The starting design was a 90-residue minibinder that laid its second and third helices across the strands of its target, a Zn-dependent hydrolase from Bacillota. Nothing here was measured: the structures were predicted, and each mutation's effect was inferred from how the modelled interface was rated.

Target sequence: MIVVVSINMKEFKIAAGPDIISRGFVYMRESGDLISEAQVLISKHLEKVLERKTNQWSEIKNEITETLAPFLYERTKRRPMILPIIMEI

Starting design: NREKRKRRKVNKLLKAFKKIIKKLLKELEEDDSEETKRKLKRQLITAFKKAIVEVYEVIVEDDDDDDELLREFVDEFEELARRFIRKVKQ

Folding the sequences together gives this model.
């Protein structure tokens, strides 16, 4: 599972995303609510991390993984690889 | 053999992505206004996401979980995208 987030590092705000790319995403009309819930959850957690005005990509990437992995396990009982990608705008 | 086939398919996708970047760099040379910079960054990110979906489909084509290979290729595309974004910010 790949997560893409664009961040404005001048304002410490999410500029775009999170966009979630997963195995079988093309078939995922029924999982649209799951993806939407994951996007909201990731956004809320990232906004809190960005309030600390960090320039450390590792902190931002770790927050995505630590937020998304338990959520996916609780809902799907699976632990997919999560590859967070941060684009600075 | 199977890995070599996937590498050839991904290398074609990488070449196509590099062509898109070259086009965006040419547009940046012609107009470096803040509006154009924002437009080009959005276009790059859109192209990057499309390329990543295509790479994902190549890697998982046979229901193989080759997470190391996927990570390797995604890192290549990410580095190219980051280089372009850094150039736009300069």
């Amino acid at each position: 599972m790949i997560v893409v987030v664009s961040i404005n590092m001048k304002e410490f705000k999410i500029a775009a995303g999170p966009d979630i790319i997963s195995r079988g995403f093309v078939y995922m009309r029924e999982s649209g609510d799951l993806i939407s819930e994951a996007q909201v959850l990731i956004s809320k957690h990232l906004e809190k991390v960005l309030e600390r005005k960090t320039n450390q990509w590792s902190e931002i990437k770790n927050e995505i993984t630590e937020t998304l992995a338990p959520f996916l396990y609780e809902r799907t009982k699976r632990r997919p690889m999560i590859l967070p990608i941060i684009m600075e705008i | 053999n199977r890995e070599k086939r996937k590498r050839r398919k991904v290398n074609k996708l990488l070449k196509a992505f590099k062509k898109i970047i070259k086009k965006l760099l040419k547009e940046l040379e012609e107009d470096d206004s803040e509006e154009t910079k924002r437009k080009l960054k959005r276009q790059l990110i859109t192209a990057f996401k499309k390329a990543i979906v295509e790479v994902y489909e190549v890697i998982v084509e046979d229901d193989d979980d080759d997470d190391e290979l996927l990570r390797e290729f995604v890192d290549e595309f990410e580095e190219l995208a980051r280089r372009f974004i850094r150039k736009v910010k300069q």

From helix 2, the binder's Phe48 rested on target Ile85 and Met87, Lys49 formed a salt bridge with target Asp19, and Ile52, Val53 and Tyr56 covered target Ile2 and Ile21. Helix 3 ran along target Leu83, Ile85 and Met87. Each mutant was made from, and compared with, the best design so far, called the reference. All mutations were in the binder.

The first mutant had methionine in place of Ile45 and alanine in place of Asp67, and it ranked about the same as the start. Ile45, in helix 2, had only grazed the target, whereas the longer methionine settled against target Met87 and Ile89. In the loop, alanine kept the aspartate's contact with target Met81. The added packing brought no net gain, and neither mutation was kept.

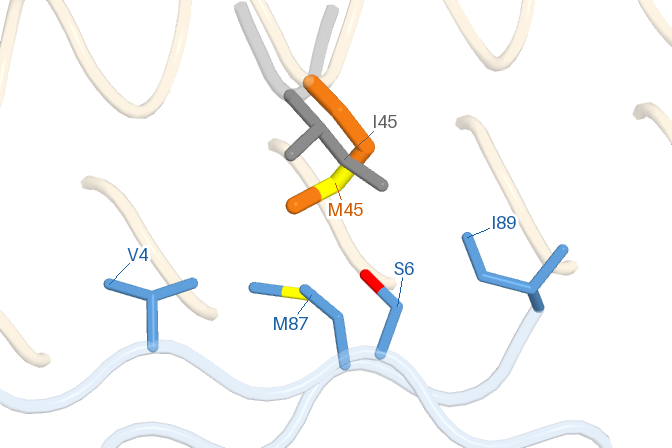
Methionine in place of Ile45 near target Met87 and Ile89, with the old side chain gray, the new one orange and target residues blue. Only one of the repeated predictions is pictured each time, with dashes for its possible hydrogen bonds; only those that persist from model to model count as bonds in the text.

Leucine in place of Val53 left computed binding essentially unchanged. Both side chains lay against target Ile21, so extra hydrophobic bulk apparently had little to offer here. The start remained the reference.

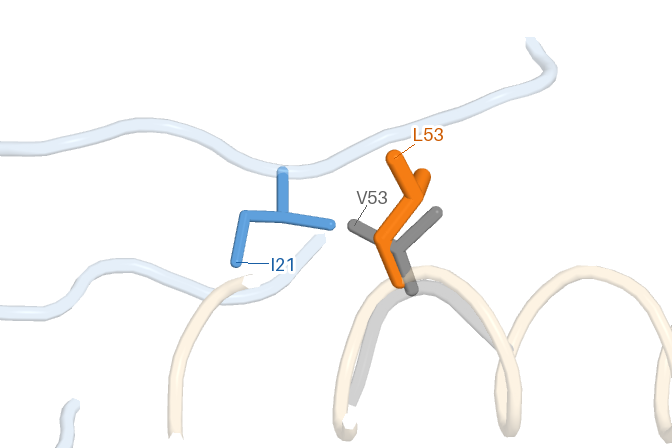
Leucine in place of Val53, beside target Ile21.

With isoleucine in place of Lys41 and threonine in place of Ile45, the design again ranked level with the start. Isoleucine leaned on target Ile89, which the lysine had only brushed, while threonine retained just a faint touch on target Ser6. These helix 2 mutations were not carried forward.

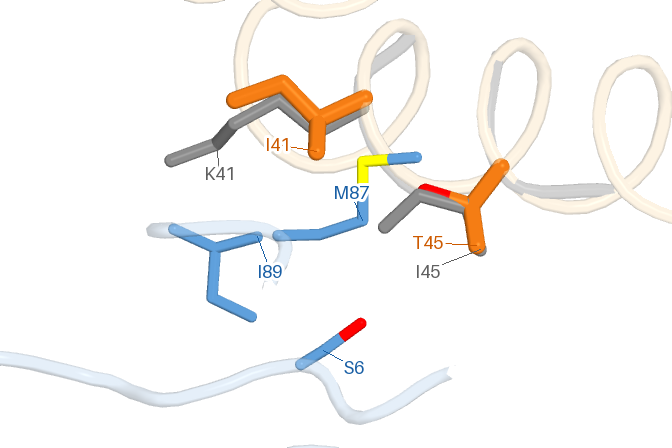
Threonine in place of Ile45 and isoleucine in place of Lys41, with target Ser6, Met87 and Ile89.

Histidine in place of Lys49, together with valine in place of Ile52, ranked better and became the reference. The lysine had lain on target Val4 and paired with Asp19. Histidine gave up that salt bridge, but hydrogen-bonded to target Ser6 and Asp19 and packed against Val4, Val5 and Ala16. A compact ring with two polar nitrogens plausibly suits this mix of polar and hydrophobic neighbors. The smaller valine drew back from target Ile2 and Ile21, and the whole binder shifted, so the gain could not be assigned to either mutation alone.

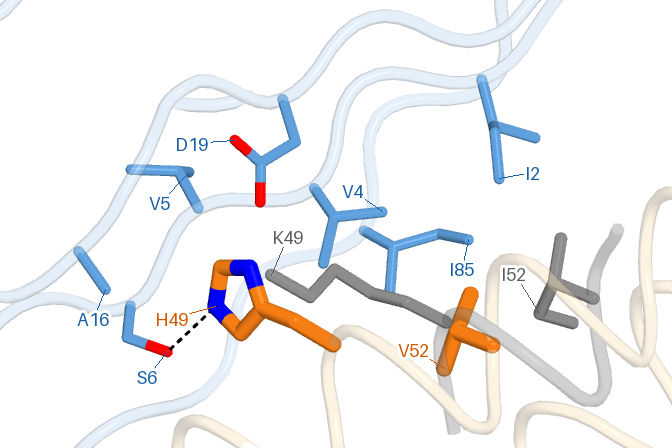
Histidine in place of Lys49 and valine in place of Ile52, with target Ile2, Val4, Ser6 and Asp19.

A mutant with leucine in place of Phe48 and proline in place of Glu61 ranked far worse. Phenylalanine had spanned target Ile85 and Met87, but leucine reached only Met87. In the loop, proline lost the glutamate's slight contact with target Arg23. The binder moved, and its His49 lost the hydrogen bond to target Ser6. Poorer coverage of the strand, a stiffer loop or both could have been responsible, and the pair was discarded.

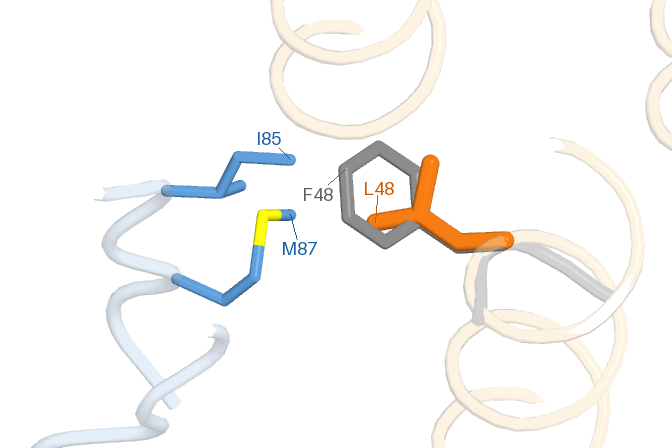
Leucine in place of Phe48 near target Ile85 and Met87, with the old binder laid onto the new pose.

Computed binding went up with alanine in place of Val53, and this mutant took over as the reference. Alanine still touched target Ile21, while the binder's Phe48 gained contact with target Val4 and its Tyr56 lost a hydrogen bond to the backbone of target Arg23. Since leucine had offered nothing in the starting design, a methyl group may be all this spot needs. Alanine also favors a helix more than valine does, and may have let helix 2 seat more comfortably.

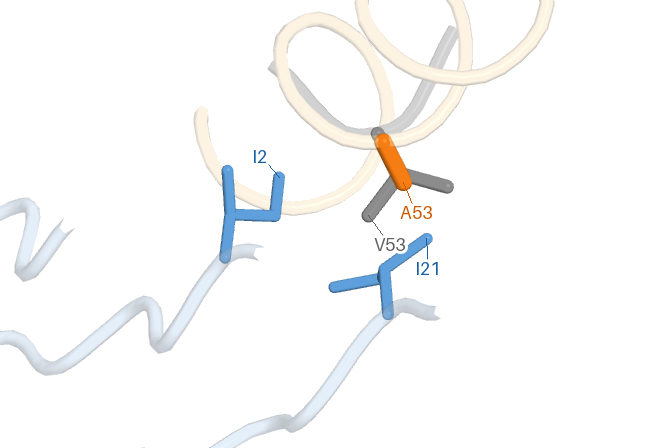
Alanine in place of Val53, with target Ile2 and Ile21.

Leucine in place of Glu57, combined with leucine in place of Glu78, was expected to help, and both were carried into a new reference. At position 57 in helix 2, a backbone hydrogen bond to target Arg23 gave way to packing on Ile21 and Arg23. At position 78 in helix 3, leucine lay on target Met87, as the glutamate had by then. Swapping carboxylates for hydrocarbon beside hydrophobic residues probably made these surfaces easier to bury, though the two contributions were not separated.

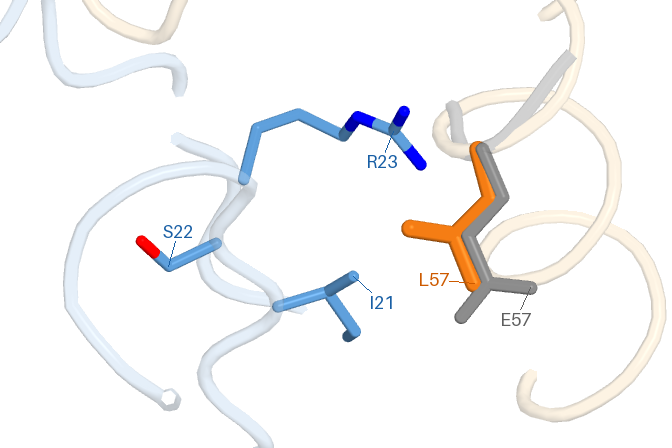
Leucine in place of Glu57, with target Ile21, Ser22 and Arg23.

Isoleucine in place of Tyr56 sent computed binding sharply down and was rejected. The tyrosine had hydrogen-bonded to the backbone of target Met1 and packed against Met1, Ile2, Ile21, Ser22 and Arg23. Isoleucine held on to Ile2 and Ile21 only. With no other mutation present, the result suggested that hydrophobicity was not enough here, and that the long, hydroxyl-tipped ring mattered for spanning the target's N-terminus and the neighboring loop.

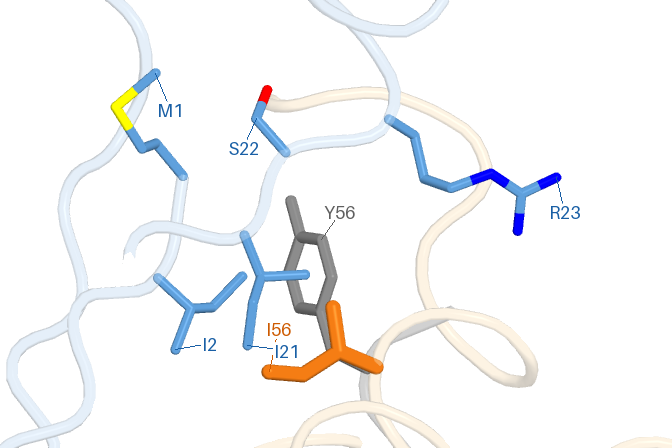
Isoleucine in place of Tyr56, with target Met1, Ile2, Ile21, Ser22 and Arg23.

Histidine in place of Phe48 and proline in place of Ala53 made no real difference to the ranking, so the reference stood. Histidine kept target Met87 but lost Val4 and Ile85, and proline sat on target Ile21 as alanine had. Because leucine at 48 had also lost Ile85, that contact alone seemed not to explain the earlier drop. A flat ring may be the useful feature. The contacts did not explain why a proline within helix 2 was tolerated.

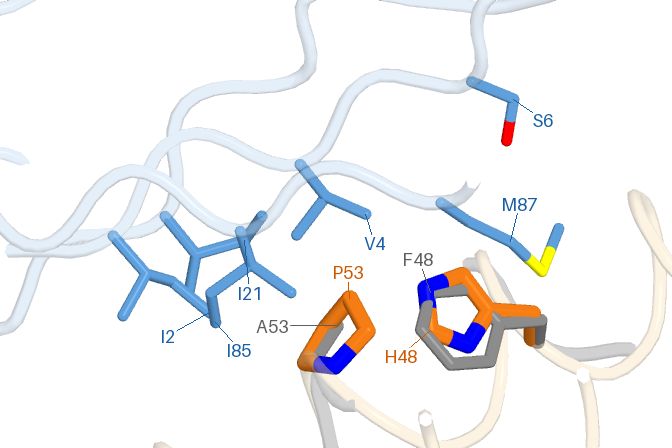
Histidine in place of Phe48 and proline in place of Ala53, with target Val4, Ile21, Ile85 and Met87.

The mutant carrying alanine in place of Asp63 and asparagine in place of Lys89 ranked neither higher nor lower and was set aside. From its loop, Asp63 had hydrogen-bonded to target Ser22 and the backbones of Arg23, Gly24 and Met81, whereas alanine hardly reached Arg23. At the end of helix 3, asparagine traded a salt bridge with target Glu88 for a hydrogen bond to the backbone of Ile89. The aspartate's network evidently counted for less than its appearance suggested.

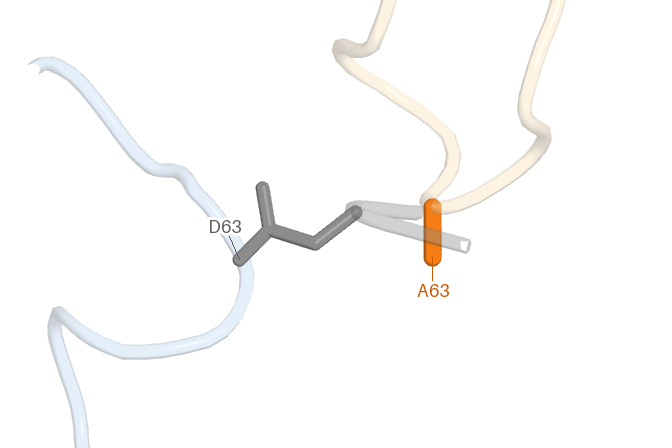
Alanine in place of Asp63, with the old binder laid onto the new pose and no target residue close enough to be drawn.

Glutamine in place of Lys41 with valine in place of Ile45 was expected neither to help nor to hurt. Glutamine loosened the contact with target Ile89, while valine kept Ser6 and Ile89 and added Met87. This end of helix 2 again looked permissive, and the reference was retained.

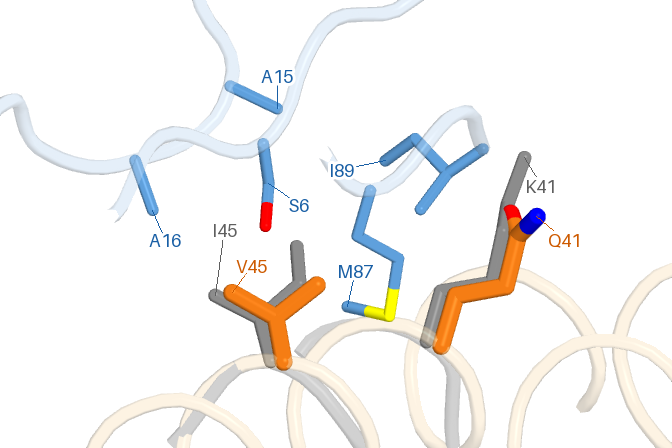
Valine in place of Ile45 and glutamine in place of Lys41, with target Ser6, Met87 and Ile89.

Putting glycine in place of Lys41 and lysine in place of Phe48 produced a much lower-ranking design, which was dropped. Glycine lost target Ile89, and the new lysine touched Met87 but not Val4 or Ile85. A charge on this hydrophobic patch was a likely cause, given that other replacements at 41 had been tolerated, but glycine could also have weakened the helix.

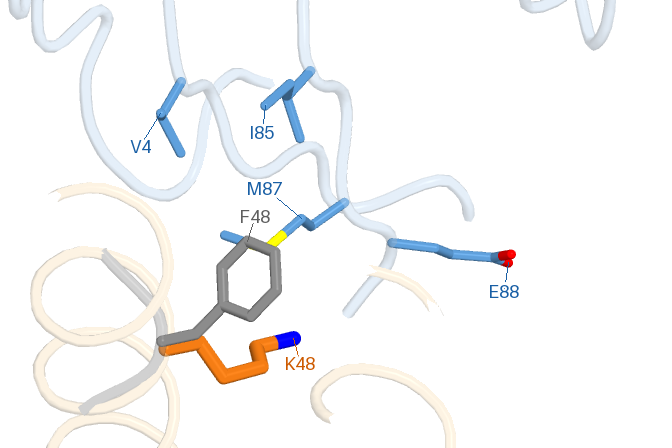
Lysine in place of Phe48, with target Val4, Ile85, Met87 and Glu88.

Tyrosine in place of His49 ranked worse, so histidine stayed. The larger ring lay against target Asp19 and Ile21, abandoning Val4, Val5 and Ala16 and the hydrogen bonds to Ser6 and Asp19. Histidine's value therefore seemed to lie in its size and the placement of its nitrogens, more than in being aromatic.

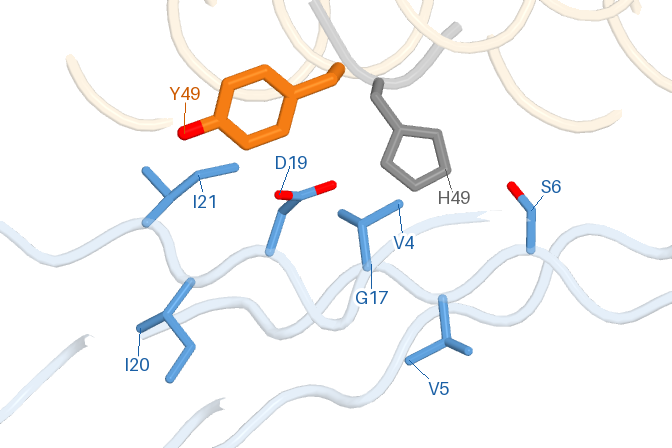
Tyrosine in place of His49, with target Val4, Val5, Ser6, Asp19 and Ile21.

Computed binding held steady with histidine in place of Asp63 and leucine in place of Asp66. Histidine merely rested on target Gly24, without the aspartate's hydrogen bonds. Leucine extended position 66's contact from target Met81 to Ile82 and Leu83. The two loop mutations may have offset each other or both mattered little, and neither was adopted.

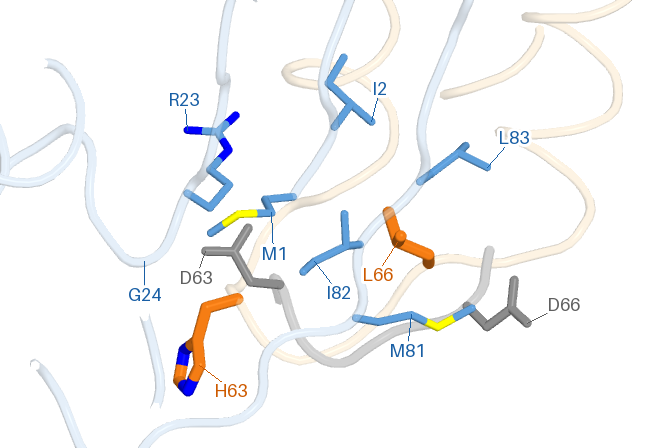
Histidine in place of Asp63 and leucine in place of Asp66, with target Gly24, Met81, Ile82 and Leu83.

Tryptophan in place of Lys41 plus threonine in place of Tyr56 was expected to hurt, and the pair was not kept. Tryptophan lay on target Ile89 as lysine had. Threonine, like isoleucine before it, reached target Ile2 and Ile21 but not Met1, Ser22 or Arg23. Losing the tyrosine was the likelier cause, although the contacts did not show why this drop was smaller than with isoleucine.

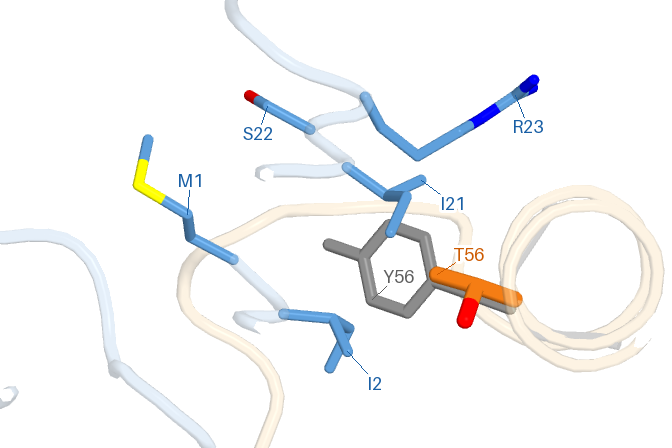
Threonine in place of Tyr56, with target Met1, Ile2, Ile21, Ser22 and Arg23.

With glutamine in place of Glu61 and tyrosine in place of Asp64, the ranking stayed about where it was. Glutamine skimmed target Arg23 just as glutamate had. Tyrosine lay across target Arg78, Arg79 and Pro80, in a region the aspartate had scarcely reached. More contact from the binder's loop again brought no advantage, and the reference was unchanged.

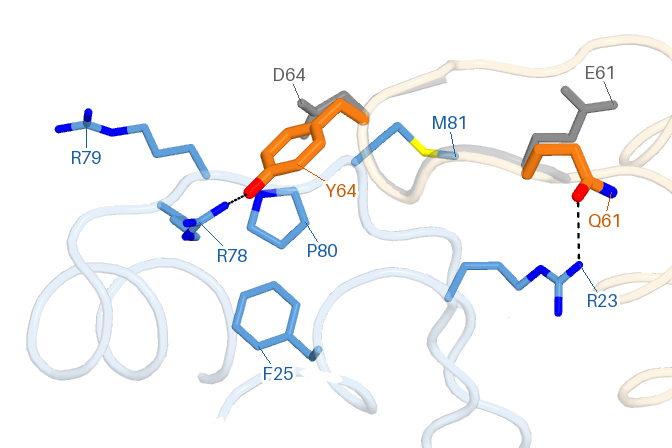
Tyrosine in place of Asp64 and glutamine in place of Glu61, with target Arg23, Arg78, Arg79 and Pro80.

Glutamate in place of Asp63 ranked on a par with the reference and did not replace it. The longer side chain lost the aspartate's hydrogen bonds and only grazed target Met1, Gly24 and Arg78, while binder Tyr56 regained its bond to the backbone of target Arg23. As a lone mutation, it gave the clearest sign that the Asp63 network was dispensable.

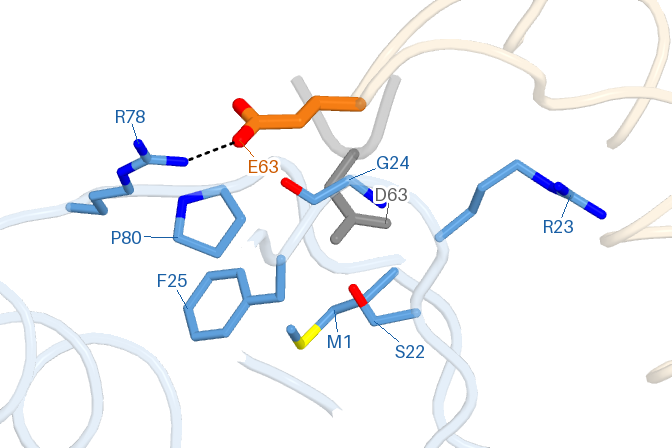
Glutamate in place of Asp63, with target Met1, Ser22, Arg23, Gly24 and Arg78.

Glutamate in place of Asp62 and valine in place of Ile85 had no clear effect on computed binding and were left out. The glutamate just reached target Arg23 from a loop position that had made no lasting contact. In helix 3, valine touched target Ile89 as isoleucine had, so the extra carbon seemed unnecessary.

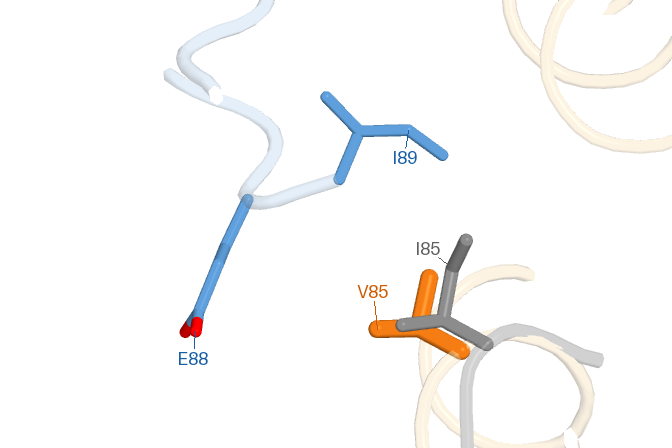
Valine in place of the binder's Ile85, with target Glu88 and Ile89.

The best design overall carried His49, Val52, Ala53, Leu57 and Leu78. It ranked far better than the start, and its interface was predicted with confidence.

Final design: NREKRKRRKVNKLLKAFKKIIKKLLKELEEDDSEETKRKLKRQLITAFHKAVAEVYLVIVEDDDDDDELLREFVDEFLELARRFIRKVKQ

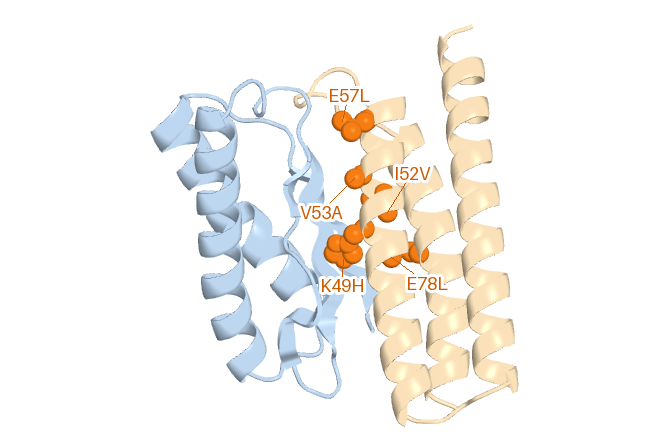
The final complex, with the target pale blue, the binder pale orange and side chains that differ from the start as orange spheres.

Taken together, the predictions favored an interface carried mainly by helix 2. They favored tyrosine at binder position 56, spanning target Met1, Ile2 and Ile21 through Arg23, and histidine at 49, hydrogen-bonding to target Ser6 and Asp19. Position 48, over target Val4, Ile85 and Met87, appeared to need a flat ring, and alanine suited 53, facing target Ile21. Leucines at 57 and 78, against target Ile21 and Met87 respectively, were favored as a pair, and valine at 52 was tested only alongside His49.

The predictions argued against short branched side chains at 56 and tyrosine at 49, and probably against leucine or lysine at 48, though proline at 61 and glycine at 41 may have shared the blame. Most other changes at 41, 45 and in the binder's loop were neutral, even when they added packing or removed hydrogen bonds.